The target is the HTH araC/xylS-type domain-containing protein from unclassified Lachnospiraceae.

Target sequence: MGKKTVTEQVLSYIESNLDKELTLEKIAKELNYSKFYLARQFKRNIGVTLHKYIQSRRLTEAAGKLAESGKPIIEIAFEAGYGSQQAFTKAFCKEFMCTPQKYRKIGKVVQRRNKTGMNLNRIEKSNLYLFVEGRAAA

Starting binder: NDDAKIFFKAKAKDVLEKALAKGAKINFKEFEKPLKKILKKANGNSEEVLRELKKLIKKIKDSQ

The two are predicted to dock like this:
Amino acid sequence: MGKKTVTEQVLSYIESNLDKELTLEKIAKELNYSKFYLARQFKRNIGVTLHKYIQSRRLTEAAGKLAESGKPIIEIAFEAGYGSQQAFTKAFCKEFMCTPQKYRKIGKVVQRRNKTGMNLNRIEKSNLYLFVEGRAAA
Amino acid sequence: NDDAKIFFKAKAKDVLEKALAKGAKINFKEFEKPLKKILKKANGNSEEVLRELKKLIKKIKDSQ
Repeated sequence: MGKKTVTEQVLSYIESNLDKELTLEKIAKELNYSKFYLARQFKRNIGVTLHKYIQSRRLTEAAGKLAESGKPIIEIAFEAGYGSQQAFTKAFCKEFMCTPQKYRKIGKVVQRRNKTGMNLNRIEKSNLYLFVEGRAAA
Repeated sequence: NDDAKIFFKAKAKDVLEKALAKGAKINFKEFEKPLKKILKKANGNSEEVLRELKKLIKKIKDSQ
């Protein structure tokens, strides 16, 4: 029987519920696991804490909105679960190394130009690496 | 440049995280080599990188 692992269940739940309350306690209760077991399995298989993953996922969704819509940044910040644009900007800068406003501008410029002088080795060394290293249930 | 790298990292991260949430079993060792080839072949074109990345992830997902 093709059972989903605990980690696969958690990832699926997070993706379907990004706009809602997402805490370790809530997720553990909804999926019927102990908080300790769920947190340990997630960290082991994904390489980051559940909290950090959810925060990162929400900031990544916000980045998409910045690049693909004209929605006000303050509205995007509240949709990402931040109580202020200032808190959102701080977290976004920590995650993406630029402000939300600059990211919006970058998205428009990059899409128009189609080509960059990017250092491919630096791209491979980014935090993207942490999400794709072989932590999937195998 | 660094601006394009920032944009690429965010877009690639979104694609990969969504694939994981949909049950893709991405083995990093099997993924790393094709990814490096895509990055080299695209010669810094971030849109081409993202297109090829989506194709690679779809292929992995379809093989599961």

All structures and binding outcomes here are predictions, with no experimental measurements behind them.

## Candidate 1

Problem: True or false: D3A barely changes predicted binding relative to the working design, the best so far.

Solution: False; it deteriorates. Asp3, in the binder's first helix, forms a salt bridge with target Lys102 and rests against Ile106. Alanine removes the charge, and the candidate cannot be placed reliably.

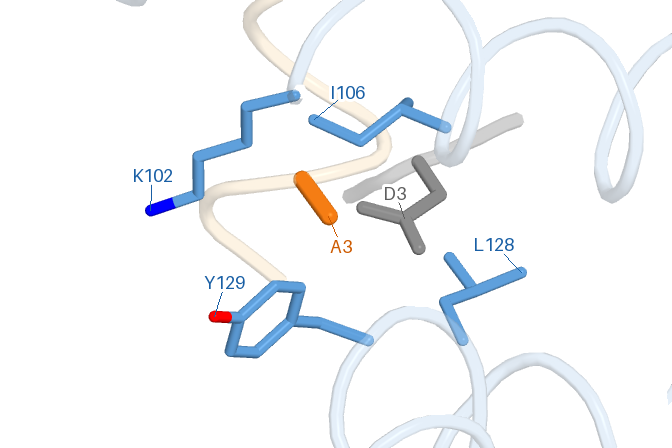
D3A near target Lys102 and Ile106, with the old side chain gray, the new one orange and target residues blue. Each close-up shows one of several predicted models, with close polar atoms joined by dashes; a bond that most other predictions lack is treated as absent in the text.

## Candidate 2

Problem: Is K13L a predicted improvement over the working design?

Solution: No, it is a step backward. Lys13, in the first helix, hydrogen-bonds to target Ser56 and pairs with Glu95. Leucine can do neither, which may explain its uncertain placement.

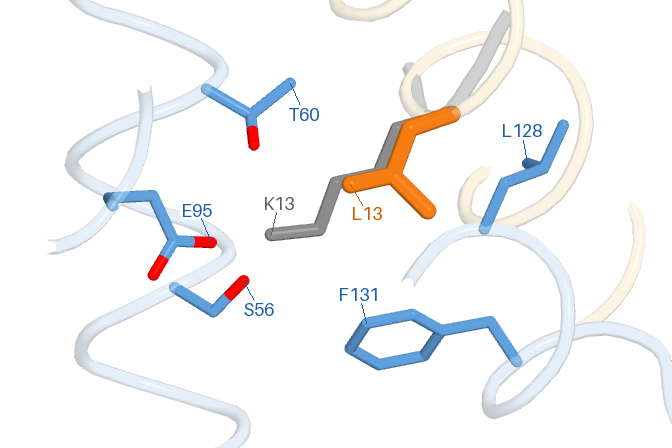
K13L laid onto the earlier pose, near target Ser56 and Glu95.

## Candidate 3

Problem: Does F7N+N45D bring stronger predicted binding?

Solution: No, it weakens, and no reliable complex emerges. Binder Phe7 lies against target Tyr103, Ile106, Gly107 and Val110, a largely nonpolar patch that probably suits asparagine poorly. The binder's loop residue Asn45 has no lasting contact, but its swap may also contribute.

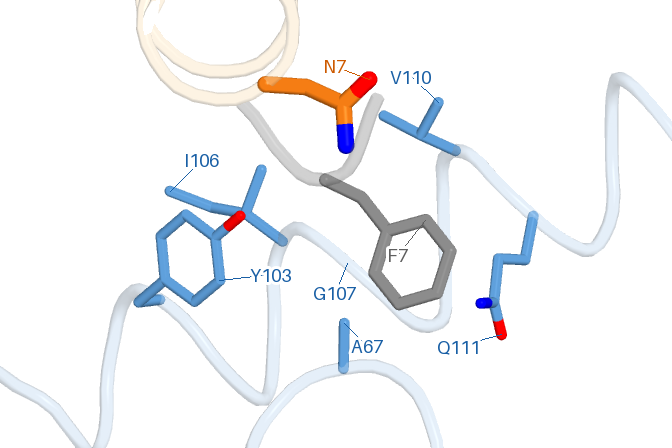
F7N near target Tyr103, Ile106, Gly107 and Val110.

## Candidate 4

Problem: Does A12S+E17W cost anything in predicted binding?

Solution: Yes, binding suffers. In the first helix, Ala12 grazes target Leu128, while Glu17 lies against Tyr53 and forms a salt bridge with Arg57. Tryptophan may be too bulky, but the placement is uncertain and the swaps cannot be separated.

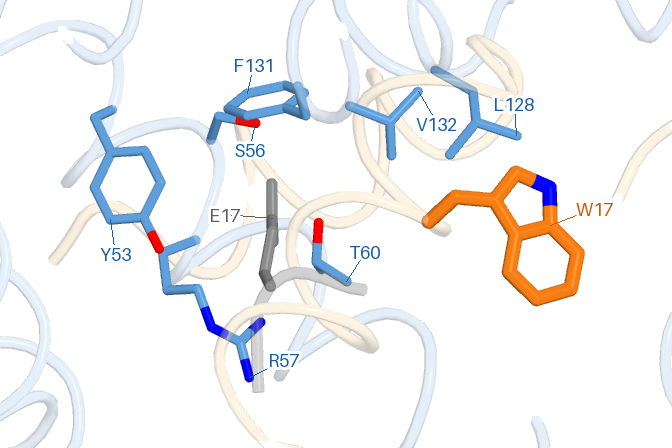
E17W laid onto the earlier pose, near target Tyr53 and Arg57.

## Candidate 5

Problem: Does D3V leave predicted affinity intact?

Solution: No, it drops, with no dependable pose. Valine could in principle meet target Ile106, but it offers no charge to complement Lys102.

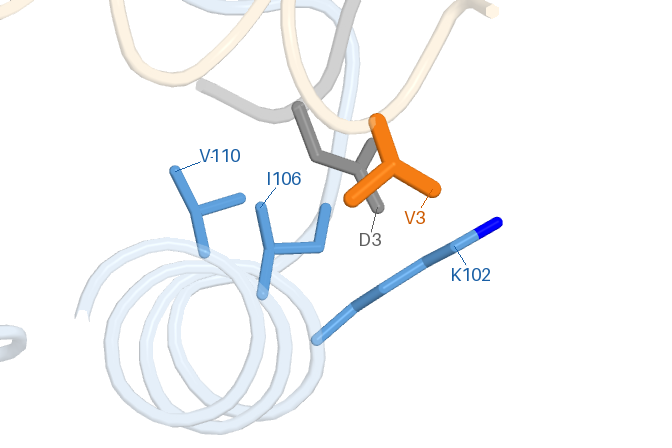
D3V near target Lys102 and Ile106.

## Candidate 6

Problem: True or false: K5Y+A10Y changes predicted binding very little.

Solution: False; it worsens, and the pose is unresolved. Binder Lys5 makes no regular contact, whereas Ala10 nestles against target Phe96 and Tyr103. A ring may crowd that spot, though neither swap is tested alone.

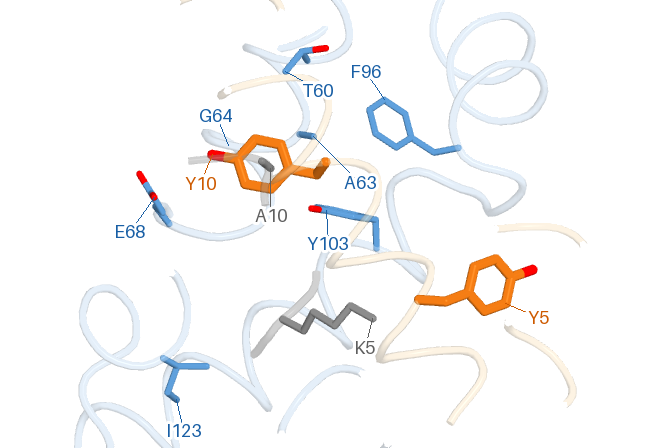
A10Y and K5Y, with target residues including Phe96 and Tyr103.

## Candidate 7

Problem: Does F7M+F31V improve on the working design's predicted binding?

Solution: No, it falls behind and has no trustworthy pose. Methionine is nonpolar but lacks the flat ring that Phe7 presents to target Tyr103 and Gly107. Removing Phe31, which has no persistent target contact, might also unsettle the binder's second helix.

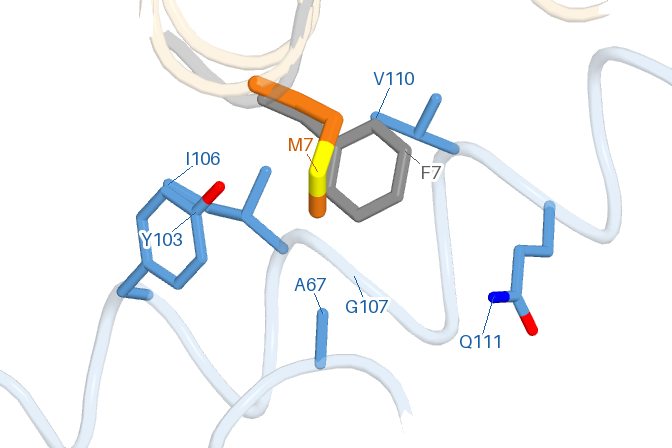
F7M near target Tyr103, Ile106, Gly107 and Val110.

## Candidate 8

Problem: Is binding expected to strengthen with D3F?

Solution: No, it weakens, and placement is again uncertain. A larger nonpolar surface beside target Ile106 apparently does not replace the charge facing Lys102.

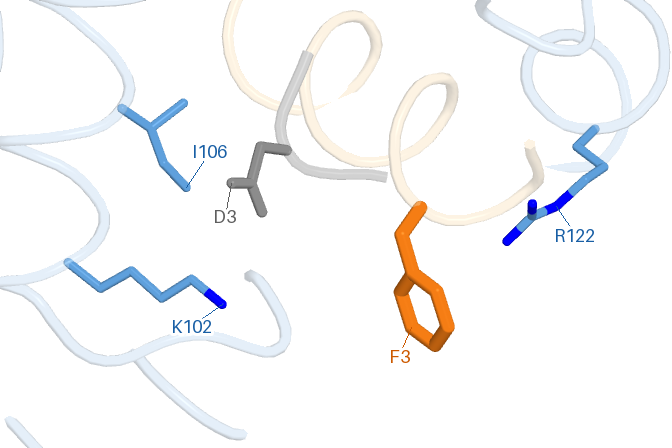
D3F laid onto the earlier pose, near target Lys102 and Ile106.

## Candidate 9

Problem: Does D3S+F8V carry a predicted cost in binding?

Solution: Yes, binding declines, with no reliable complex. Serine is polar but cannot form a salt bridge with target Lys102, and valine removes the binder ring touching target Ile123. Either could matter.

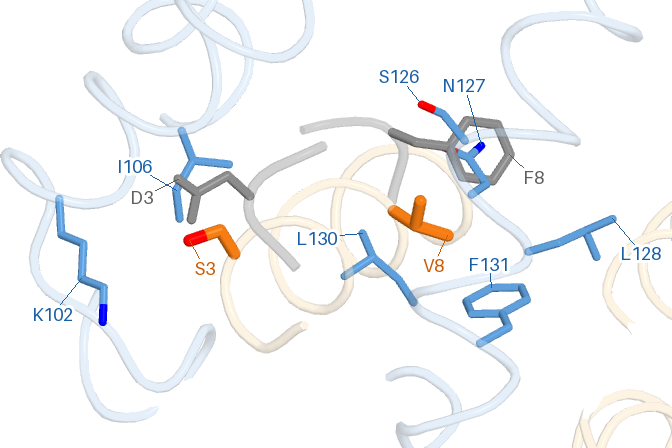
D3S and F8V, with target residues including Lys102, Ile106 and Leu128.

## Candidate 10

Problem: Is predicted affinity unchanged by F7Y+F28Y?

Solution: No, it increases, and this becomes the working design. The pose shifts, with binder Tyr7 keeping target Tyr103, Gly107 and Val110 but leaving Ile106.

In the second helix, Phe28 has no lasting contact, whereas Tyr28 meets target Ile46, Val48 and Tyr53, hydrogen-bonds to Ser56 and forms a backbone hydrogen bond with Ile46. Binder Glu17 also gains a backbone hydrogen bond with Tyr53. The new anchorage plausibly helps, but neither swap is isolated.

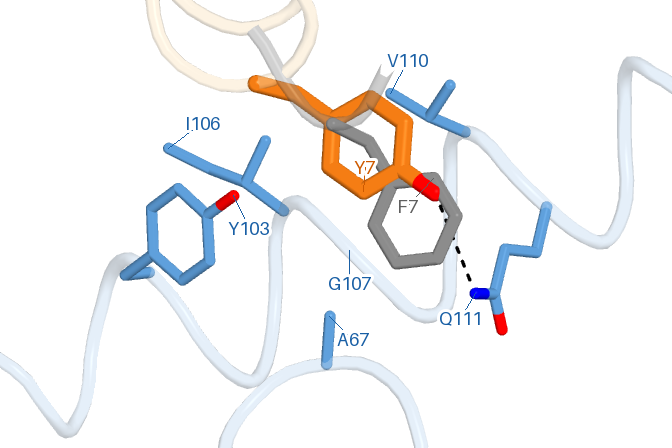
F7Y near target Tyr103, Gly107 and Val110.

## Candidate 11

Problem: True or false: E17F+Y28M makes little difference to predicted binding.

Solution: False; it improves, and both swaps are kept. Binder Phe17 gives up glutamate's hydrogen bonds and salt bridge to lie across target Tyr53, Ser56, Arg57 and Thr60. Its ring may fit where the larger tryptophan does not.

Binder Met28 retains Tyr53 and the backbone bond to Ile46, but loses Val48 and Ser56. Elsewhere, binder Lys18 escapes the like charge of target Arg57, Asp14 leaves Thr60, and Lys29 loses its backbone bond to Ile46. Credit belongs to the pair.

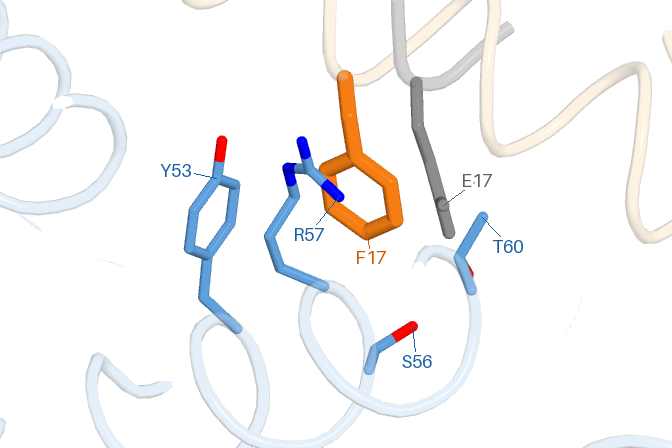
E17F near target Tyr53, Ser56, Arg57 and Thr60.

## Candidate 12

Problem: Is D3E a predicted step forward for binding?

Solution: No, it is on par, so Asp3 stays. The pose shifts, and Glu3 touches target Ile106 without the Lys102 salt bridge. Negative charge may therefore matter more than that particular pairing, although the neutral replacements come from an earlier design.

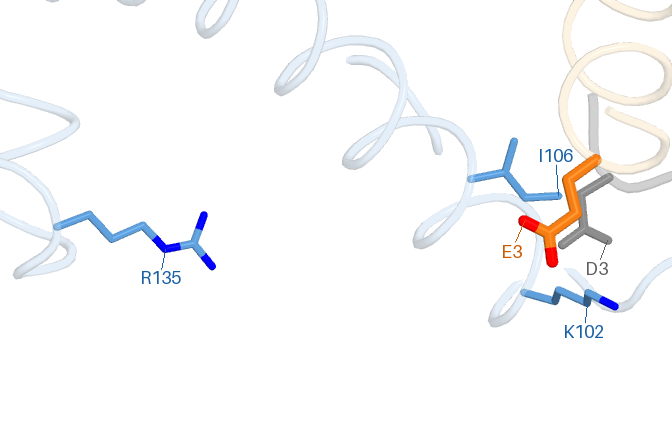
D3E near target Lys102 and Ile106.

## Candidate 13

Problem: Does N1R+I26W yield tighter modelled binding?

Solution: No, it weakens. Both sit in binder loops, where Asn1 brushes target Val132 and Ile26 skims Asn45 and Ile46. Neither replacement finds a lasting partner, but such faint lost contacts explain little.

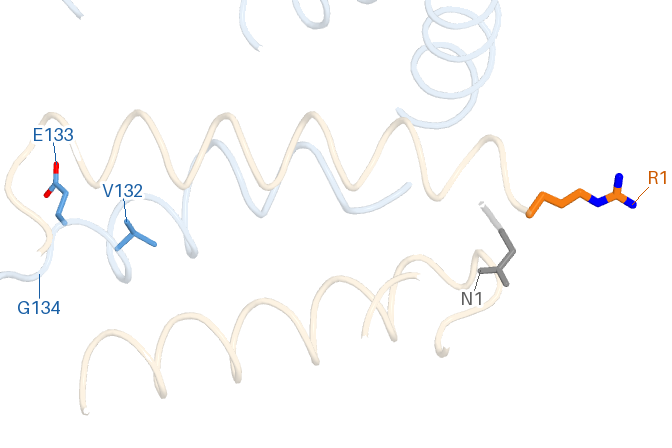
N1R near target Val132, Glu133 and Gly134.

## Candidate 14

Problem: Does A19L sacrifice any predicted binding?

Solution: No, it gains, and the swap is carried forward. Ala19, in the first helix, has no regular contact, while the longer leucine reaches target Val132, a good nonpolar match. Binder Lys22 also gains a salt bridge with Glu133, and third-helix Leu50 and Lys54 meet target Glu124 and Phe131. Leucine probably helps seat this whole target segment.

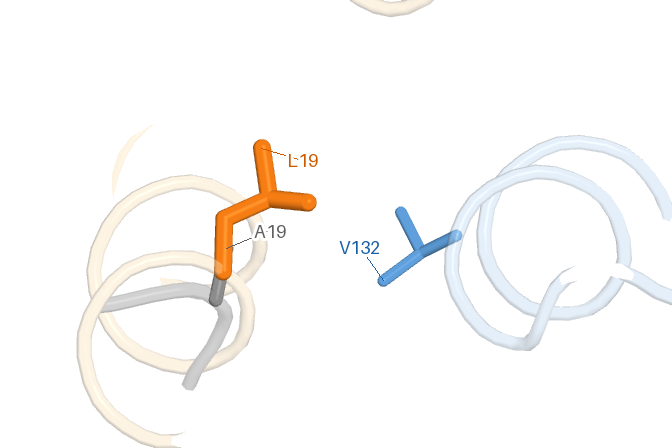
A19L beside target Val132.

## Candidate 15

Problem: Does predicted affinity hold with I26Y?

Solution: No, it drops. Like isoleucine, binder Tyr26 only skims target Asn45 and Ile46, so the contacts do not explain the loss. Aromatic bulk may suit this loop poorly.

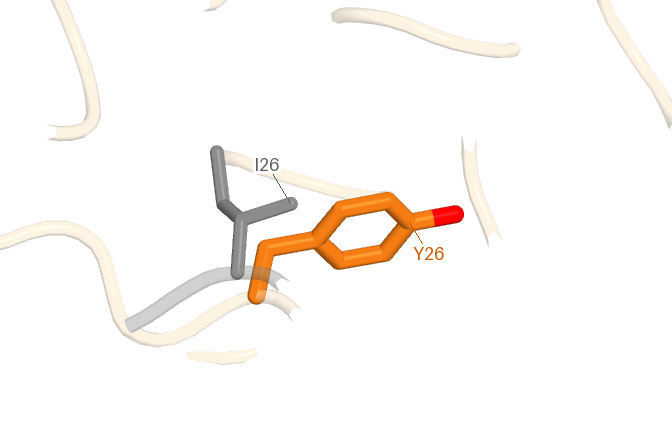
I26Y, with no target residue close enough to be drawn.

## Candidate 16

Problem: True or false: D14M leaves predicted binding much the same.

Solution: False; it deteriorates. Asp14, in the first helix, sits near the like charge of target Glu61, but now also touches and hydrogen-bonds to Tyr129. Methionine trades these for contact with Thr60. Binder Lys18 reaches Val132, but Lys54 loses Phe131 and Lys61 nears the like charge of target Arg135. The hydrogen bond seems worth the repulsion.

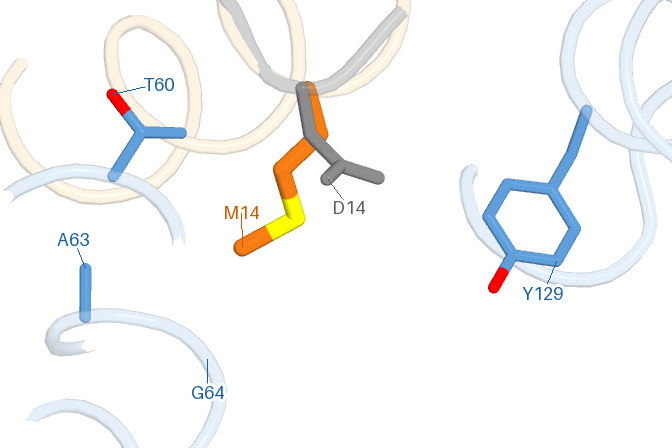
D14M near target Thr60 and Tyr129.

## Candidate 17

Problem: Is N1S+K11V a predicted improvement in binding?

Solution: Yes, and both swaps are kept. Binder position 1 has no lasting contact either way. First-helix Lys11 pairs with target Glu68 but lies near positive Lys125, whereas Val11 rests against Lys125 without repulsion. That relief may outweigh the lost salt bridge, though the swaps are not separated.

Binder Asn27, Met28 and Ile57 also gain target Ile46, Val48 and Val132, respectively, while Lys54 loses Asn127.

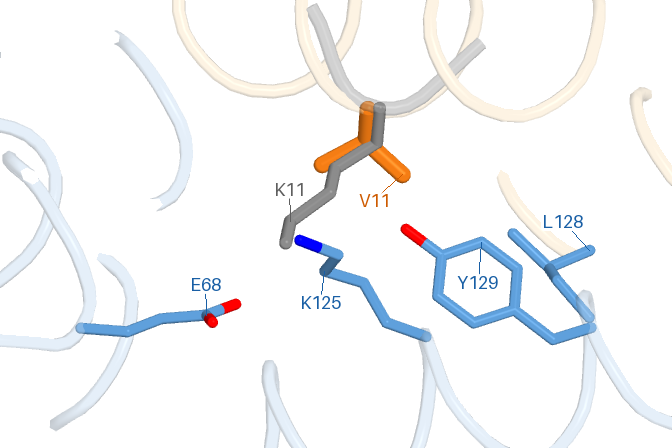
K11V near target Glu68, Lys125, Leu128 and Tyr129.

## What the predictions favor

The best design is candidate 17, carrying N1S+F7Y+K11V+E17F+A19L+F28M. It is predicted to bind far better than the start, with a confidently modelled interface.

Final binder: SDDAKIYFKAVAKDVLFKLLAKGAKINMKEFEKPLKKILKKANGNSEEVLRELKKLIKKIKDSQ

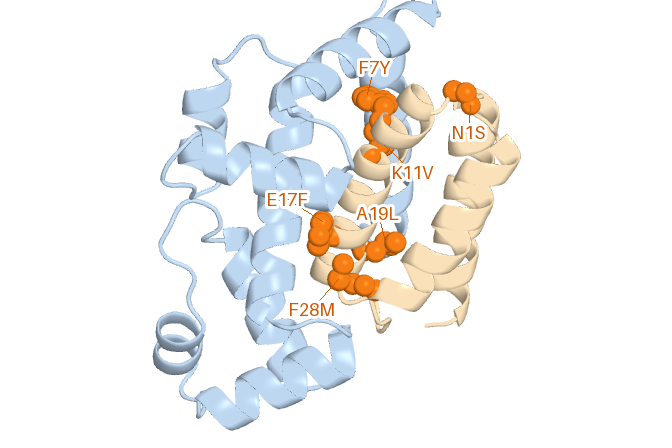
The final complex, with the target pale blue, the binder pale orange and side chains differing from the start as orange spheres.

The binder's first helix carries most of the interface. Its polar positions favor an acid at 3 near target Lys102, lysine at 13 for Ser56 and Glu95, and aspartate at 14 for Tyr129. Leucine at 19 adds nonpolar contact with Val132.

Paired swaps suggest, less firmly, an aromatic ring at 7 against target Gly107 and Val110, a small residue at 10 against Phe96 and Tyr103, valine at 11 beside Lys125, and phenylalanine at 17 across Tyr53 and Arg57. Binder Met28 holds the Ile46 region, while third-helix Leu50, Leu53 and Ile57 cover target Leu128, Phe131 and Val132.

The predictions argue against neutral residues at 3, nonpolar replacements at 13 or 14, and aromatic bulk at 26. More tentatively, they disfavor losing the ring at 7, tyrosine at 10 and tryptophan at 17.